The target was malate dehydrogenase from Sorangium cellulosum.

Target sequence: MANRRKIALIGAGNIGGELAALIARKELGDVVLFDIPQKTDFAKGKALDLEQNGAVLGYDASIKGTSSWADCAGADVLIVTAGIPRKPGQSRDDLVATNLPIIRSVADGAKEHCPNALVIVISNPIDAMVYEFKRRTGFPRERVLGMAGVLDSARFQLFLAREANVSVKDVRAMVLGGHGDDMVPIPSACTINGVRATELISKEKLDALIARTRKGGGEIVQLMGTSAYYAPASSAVAMAESYLLDQKRLLPVAAYLDGEYGYKDIFMGVPVILGGKGIEKIVELPLTAEEKEMLAKSAKSVQGITDVVKASS

Starting minibinder: RRKLSPADQAIFDEAKAAFKRGDYDELLRLMQEIRSRNGLPPLTEDPQEVILWSMFGDGMTFDEALRFIS

Predicted structure:
């Protein structure tokens, strides 16, 4: 009997479809592509197309479209993309109110059917949704992650590489804190093939790249008319792969804090060692005074949205 | 913070029952009925999706249903 891993993708939209394609191509396991009953045939069609793609690209995976939680049973990884996108004029709090019932429903399904899964939450606002997911399920913090810092760091890496006129392959970047406007790029931790980025790029230029990184998701929405899905999907797959293959990668993810960096009872983007046990260690980076100040501002903002979630019934 | 009438609560409870039996058209019709009874415009696609996702478990409270009514 093959001991293939099972990855449940909760949401069969653009990110869900790209997740399925990447997971299948990497042969990380069998995929369950889950959506609401009105979209069952859409999920089945997408799954069939992705199975046919395996004959072209040379991968073996079962990809099942469904609206039944029973099909997700015993999943090793659960990646949550379900949610309504933020609309023009909608406040962050309104988006939380819209998506909280969705995330609670997914959390209930995960608790019943996938009690041992590693959970990666992509649903926005990520910092709020991942907090409610952990609270609702009671899952240990080692197995509940928000996808944020990998994506934000990758955006910063691209801009650093372009500024320095080098390959993205040679750039390492670190972005911590809340997702989106609350992110905290860490220039002191950024390198270009081992050379500190602060030695190669002026502070003025670095500050401009940081500002652009902070607006990265919004820039794509403005250009495409929809949210990004290629890089977000790849970011979550990197997290899932590190867990499934026990790679022990050091990745910035939204993790539940219980004293680390001086914060408690919030999720924030921090570097973690992600291996076969989930989050095996939260790494506390040495930060400059400026970086510490920015992280404190980010934590205050994240605490604000966390308080909104906690006050909701 | 609007409180649904006993009649609206009964319709919401029947909507939950419709979801459990797989009658999703009836579920959405009943939620539209609550909306009509409260003078709100017809459900659009996004509120329908929120409702359907939320009914897999106890994800939507009565008070949260009222938000989608208003």

All structures and binding changes described here were computed from predicted interfaces, and none was measured.

The first design combined Asp58Asn and Thr61Ser, both in a binder loop. The backbone of Asp58 hydrogen-bonded to the target's Asp108 and Arg136, while Thr61 made no lasting contact. With both mutations in place, the binder was predicted to underperform the incumbent, which was the starting sequence. It could not be placed reliably on the target. Both substitutions were conservative, and neither could be singled out as the cause.

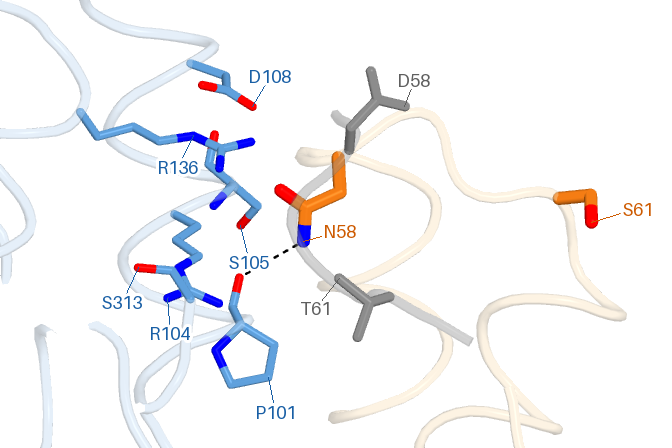
Asp58Asn and Thr61Ser near the target's Arg104, Asp108 and Arg136, with old side chains gray, new ones orange and target residues blue. Here and below, any dashes link polar atoms that lie close in one sampled model; a bond that most other predictions lack is treated as absent in the text.

Phe62Ala removed an aromatic ring from the binder's fourth helix, where it had no regular contact with the target. The predicted consequence for complex formation was a loss. No dependable binding mode emerged, which the contacts did not explain.

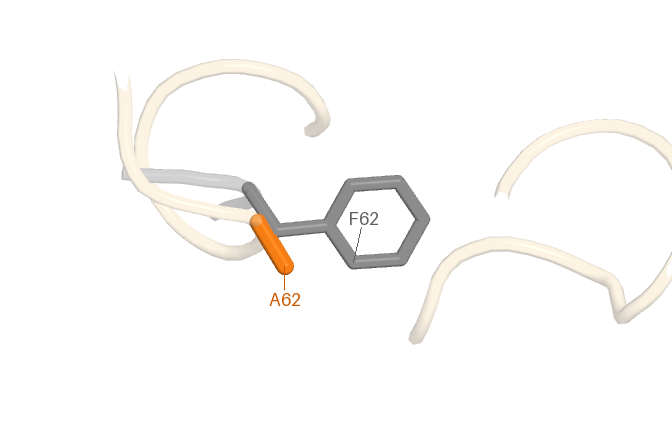
Phe62Ala overlaid on the earlier pose, with no target residue close enough to draw.

Thr44Ser took a methyl group from a binder loop residue that stood clear of the target. Here, modelled binding worsened. The binder's position became uncertain, although there had been no contact to lose.

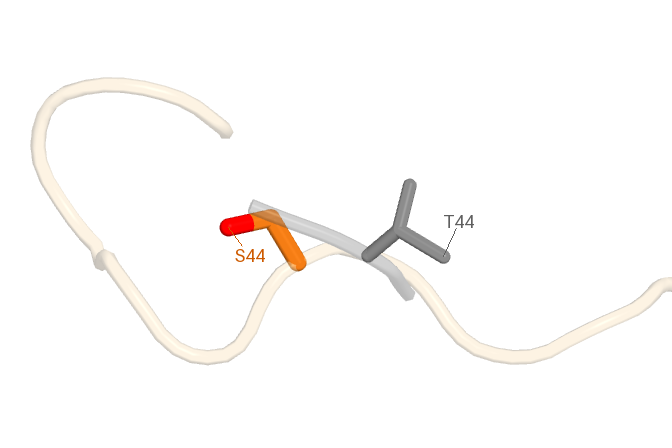
Thr44Ser overlaid on the earlier pose, with no target residue in range.

The next design carried Leu28Gly, Leu52Ile and Glu64Gly, each in a different binder helix. Leu28 grazed the target's Gln38, Leu52 lay against Ile36 and Gln38, and Glu64 touched Pro101 and formed a salt bridge with Arg104. The predicted outcome was a loss of affinity, with no trustworthy pose. The glycines may have loosened their helices, the salt bridge could no longer form, and β-branched isoleucine may have fitted poorly. These effects could not be separated.

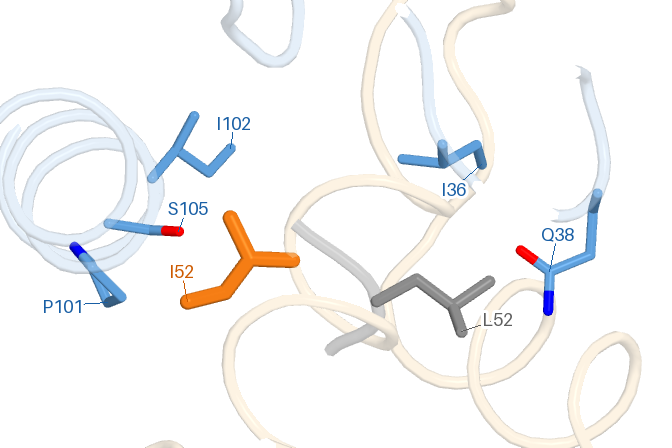
Leu52Ile with the target's Ile36 and Gln38.

Tyr24Asp altered a residue in the binder's second helix that rested on the target's Pro37. Against this target, it made for a worse binder in the prediction, and the complex was poorly defined. Aromatic rings stack well on proline, and a short, charged aspartate probably could not supply that surface.

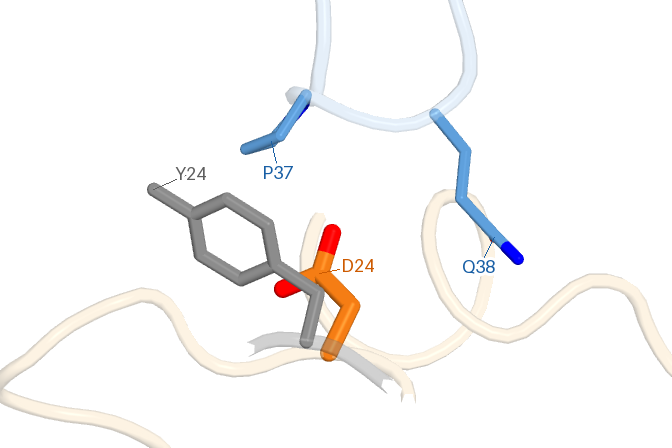
Tyr24Asp overlaid on the earlier pose, beside the target's Pro37 and Gln38.

Glu49Tyr fell in the binder's third helix, where the glutamate lay along the target's Ile36 and Ile84 and paired with Lys39. If I had to sum up the prediction in a word, it would be worse. No convincing pose was found. Tyrosine might have suited the isoleucines, but it gave up the charge that complemented the lysine and may have been too bulky.

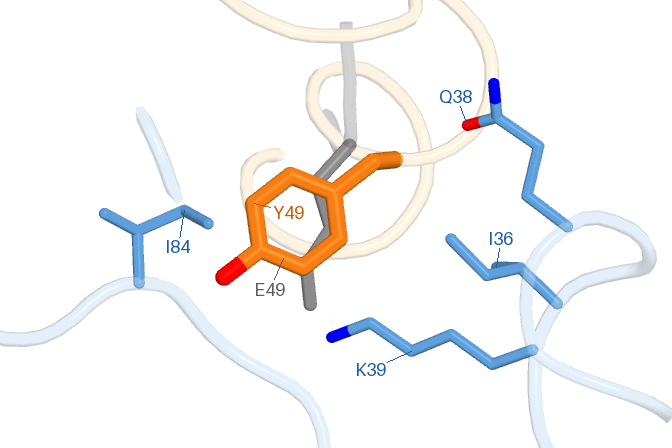
Glu49Tyr overlaid on the earlier pose, among the target's Ile36, Lys39 and Ile84.

Ser54Leu enlarged a small residue of the same helix that sat against the target's Pro101. With leucine in place, the binder appeared to bind less well than the incumbent, and its modelled placement was unreliable. There was probably too little room between the binder and the target helix bearing Pro101.

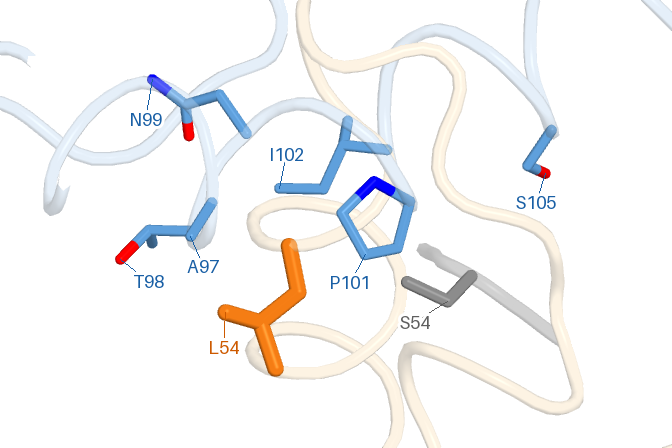
Ser54Leu overlaid on the earlier pose, near the target's Thr98, Pro101 and Ile102.

Gly59Trp changed a binder loop residue that only brushed the target's Pro101, Arg104, Ser105, Asp108 and Arg136. For complex formation, the computed result was a loss, without a settled binding mode. An indole so close to the target could easily have clashed, and the loop may also have needed glycine's backbone freedom.

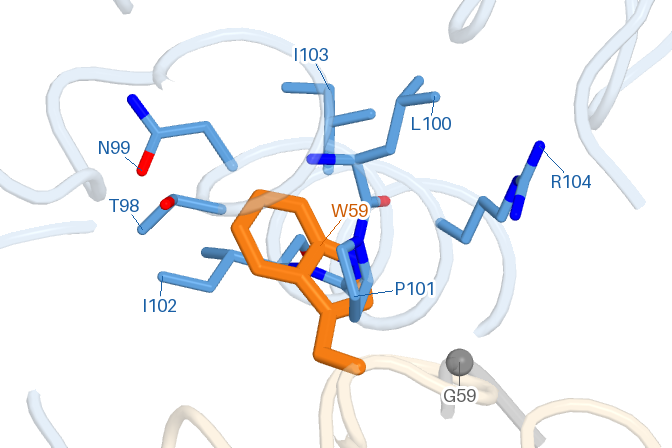
Gly59Trp overlaid on the earlier pose, by the target's Leu100, Pro101 and Arg104.

Phe62Ala then returned alongside Arg67Ser, also in the binder's fourth helix. Phe62 had been away from the interface, while Arg67 leaned on the target's Ala97. Predicted binding improved, and this design became the incumbent. Neither new residue kept up a contact with the target. Since Phe62Ala alone had fared worse, Arg67Ser made the difference in that background, though it was never tried by itself. Perhaps the long, charged arginine had hindered the helix from settling, but the contacts offered no clear explanation.

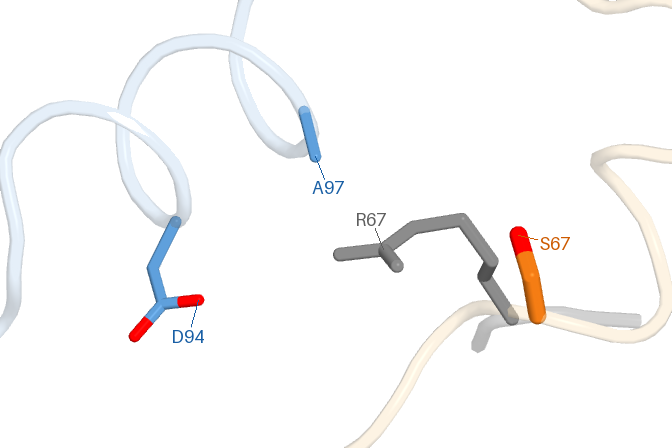
Arg67Ser with the target's Asp94 and Ala97.

Pro47Gln replaced a proline near the start of the binder's third helix that had no persistent target contact. The predicted outcome was a gain of affinity, and the mutation was carried forward. Gln47 did not engage the target either. Any benefit was presumably indirect, perhaps through the geometry of the helix that supplied much of the interface.

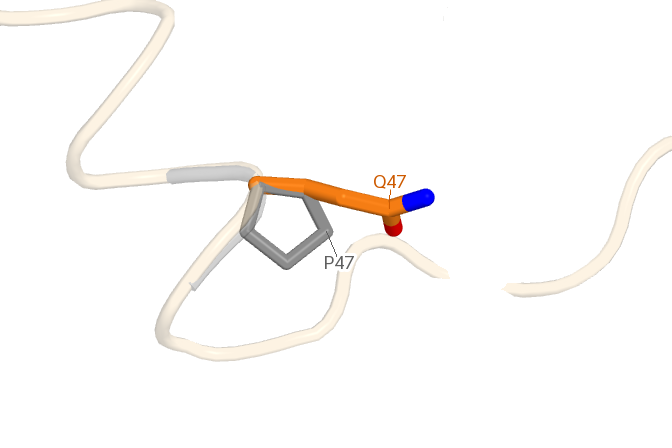
Pro47Gln, with no target residue near enough to show.

Leu27Tyr was next paired with Asp58Asn. The binder's Leu27, in the second helix, was off the interface. Asp58 hydrogen-bonded through its backbone to the target's Asp108 and Arg136, with its carboxylate close to the like charge of Asp108. The pair made for a worse predicted binder, and the incumbent stayed. Tyr27 found no steady partner, while Asn58 kept the backbone bonds and removed the apparent repulsion, so the contacts did not account for the loss. Both designs containing Asp58Asn had now fared worse, but each included another mutation.

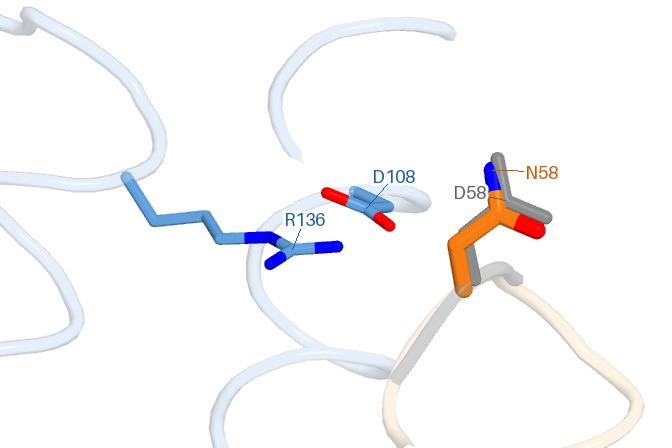
Asp58Asn with the target's Asp108 and Arg136.

Gln9Lys, Phe56Met and Met60Pro came together. Gln9, in the binder's first helix, made no regular target contact. In the loop after the third helix, Phe56 nestled against the target's Phe34, Ile36, Pro37 and Trp69, and Met60 touched Pro101. In a word, the prediction was better, and all three mutations entered the incumbent. Met56 met the target's Phe34, Pro37 and Ser67, while Lys9 and Pro60 stayed off the surface.

The rest of the interface shifted too. The binder's Phe19 reached the target's Pro37, Tyr24 reached Gln38, and Asp58 came near the like-charged Glu112. Binder residues Glu49 and Ser54 lost contact with the target's Ile36 and Pro101, respectively, and Gly57 lost its backbone hydrogen bond to Ser105. A flexible methionine and a loop stiffened by proline may have let the binder reseat, but no single mutation could take the credit.

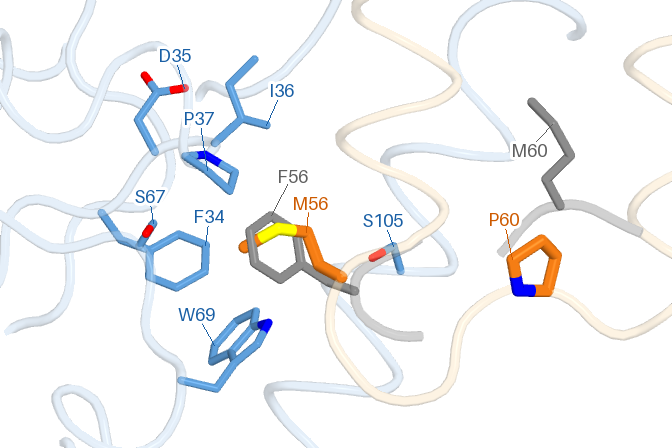
Phe56Met and Met60Pro with target residues including Phe34, Pro37, Ser67 and Trp69.

Leu66Ala trimmed a residue of the binder's fourth helix that did not engage the target. With alanine in place, the binder was predicted to outbind the incumbent, and so replaced it. Ala66 made no contact itself, but the binder's Met56 gained a backbone hydrogen bond to the target's Ser105. The smaller side chain may have allowed the helix and preceding loop to adjust.

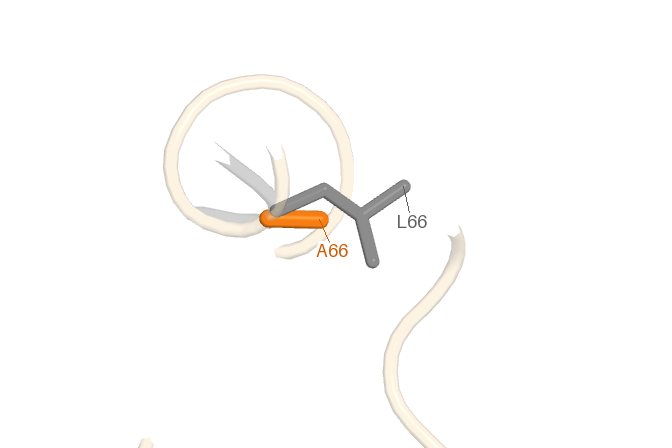
Leu66Ala, with no target residue within drawing distance.

Phe68Tyr added a hydroxyl to a ring in the binder's fourth helix that lay on the target's Pro101. The computed effect on complex formation was about nil, and the incumbent was retained. Tyr68 kept the same contact, suggesting that the ring did the work and the hydroxyl added little.

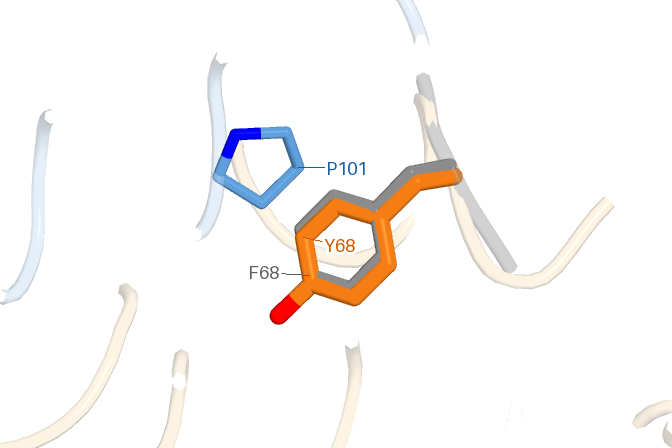
Phe68Tyr with the target's Pro101.

Glu64Tyr changed a glutamate in that helix which, in the incumbent, formed a salt bridge with the target's Arg136. Predicted binding worsened sharply, and the mutation was dropped. Tyr64 lay on the target's Pro101, while the binder's Phe68 lost its contact there. The binder's Trp53 also lost touch with the target's Gly11, and Met56 lost its bond to Ser105. Binder Glu49 regained the target's Ile36 but approached the like-charged Asp35. The tyrosine probably both sacrificed a useful ion pair and competed with Phe68, disturbing the wider interface.

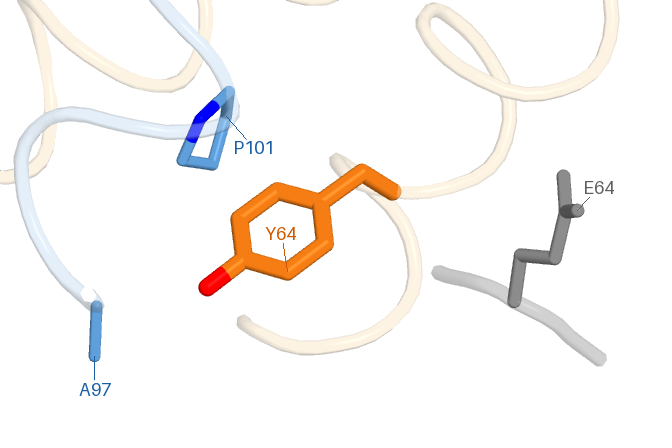
Glu64Tyr near the target's Ala97 and Pro101, with the old binder overlaid on the new pose.

The best design overall carried Gln9Lys, Pro47Gln, Phe56Met, Met60Pro, Phe62Ala, Leu66Ala and Arg67Ser. It was predicted to bind far better than the starting sequence, with a confidently modelled interface.

Final minibinder: RRKLSPADKAIFDEAKAAFKRGDYDELLRLMQEIRSRNGLPPLTEDQQEVILWSMMGDGPTADEAASFIS

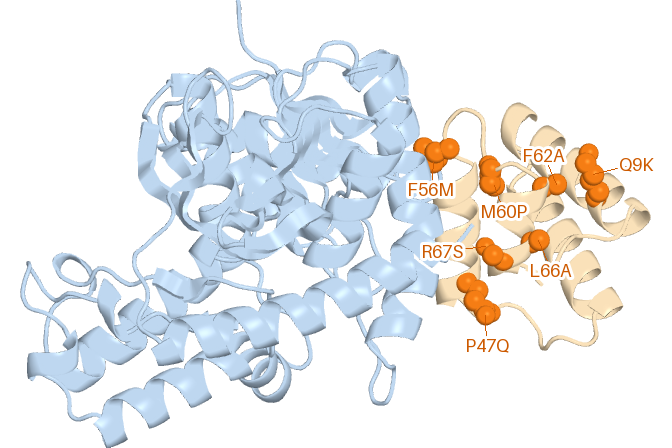
The final complex, with the target pale blue, the binder pale orange and side chains that differ from the start as orange spheres.

For this target, the predictions favored a hydrophobic center on the binder's third helix. Trp53 contacted the target's Ile10, Phe34, Ile36, Ala82, Ile102 and Val106 and made a backbone hydrogen bond to Ser105, although it was never mutated to test its importance. Binder residues Val50, Leu52 and Met56 supplied nonpolar surface around it. Aromatic rings suited the target's prolines, with the binder's Phe19 and Tyr24 on Pro37, and either phenylalanine or tyrosine at binder position 68 on Pro101. Acids suited the basic rim, where the binder's Asp46, Glu49 and Glu64 paired with the target's Lys87, Lys39 and Arg136, respectively.

The predictions argued against tyrosine at binder positions 49 and 64, aspartate at 24, and bulky replacements for Ser54 or Gly59. They favored small residues at 66 and, together, at 62 and 67, along with glutamine at 47. None of those four held a steady contact with the target, so positions that may shape the binder deserved as much attention as those at the interface.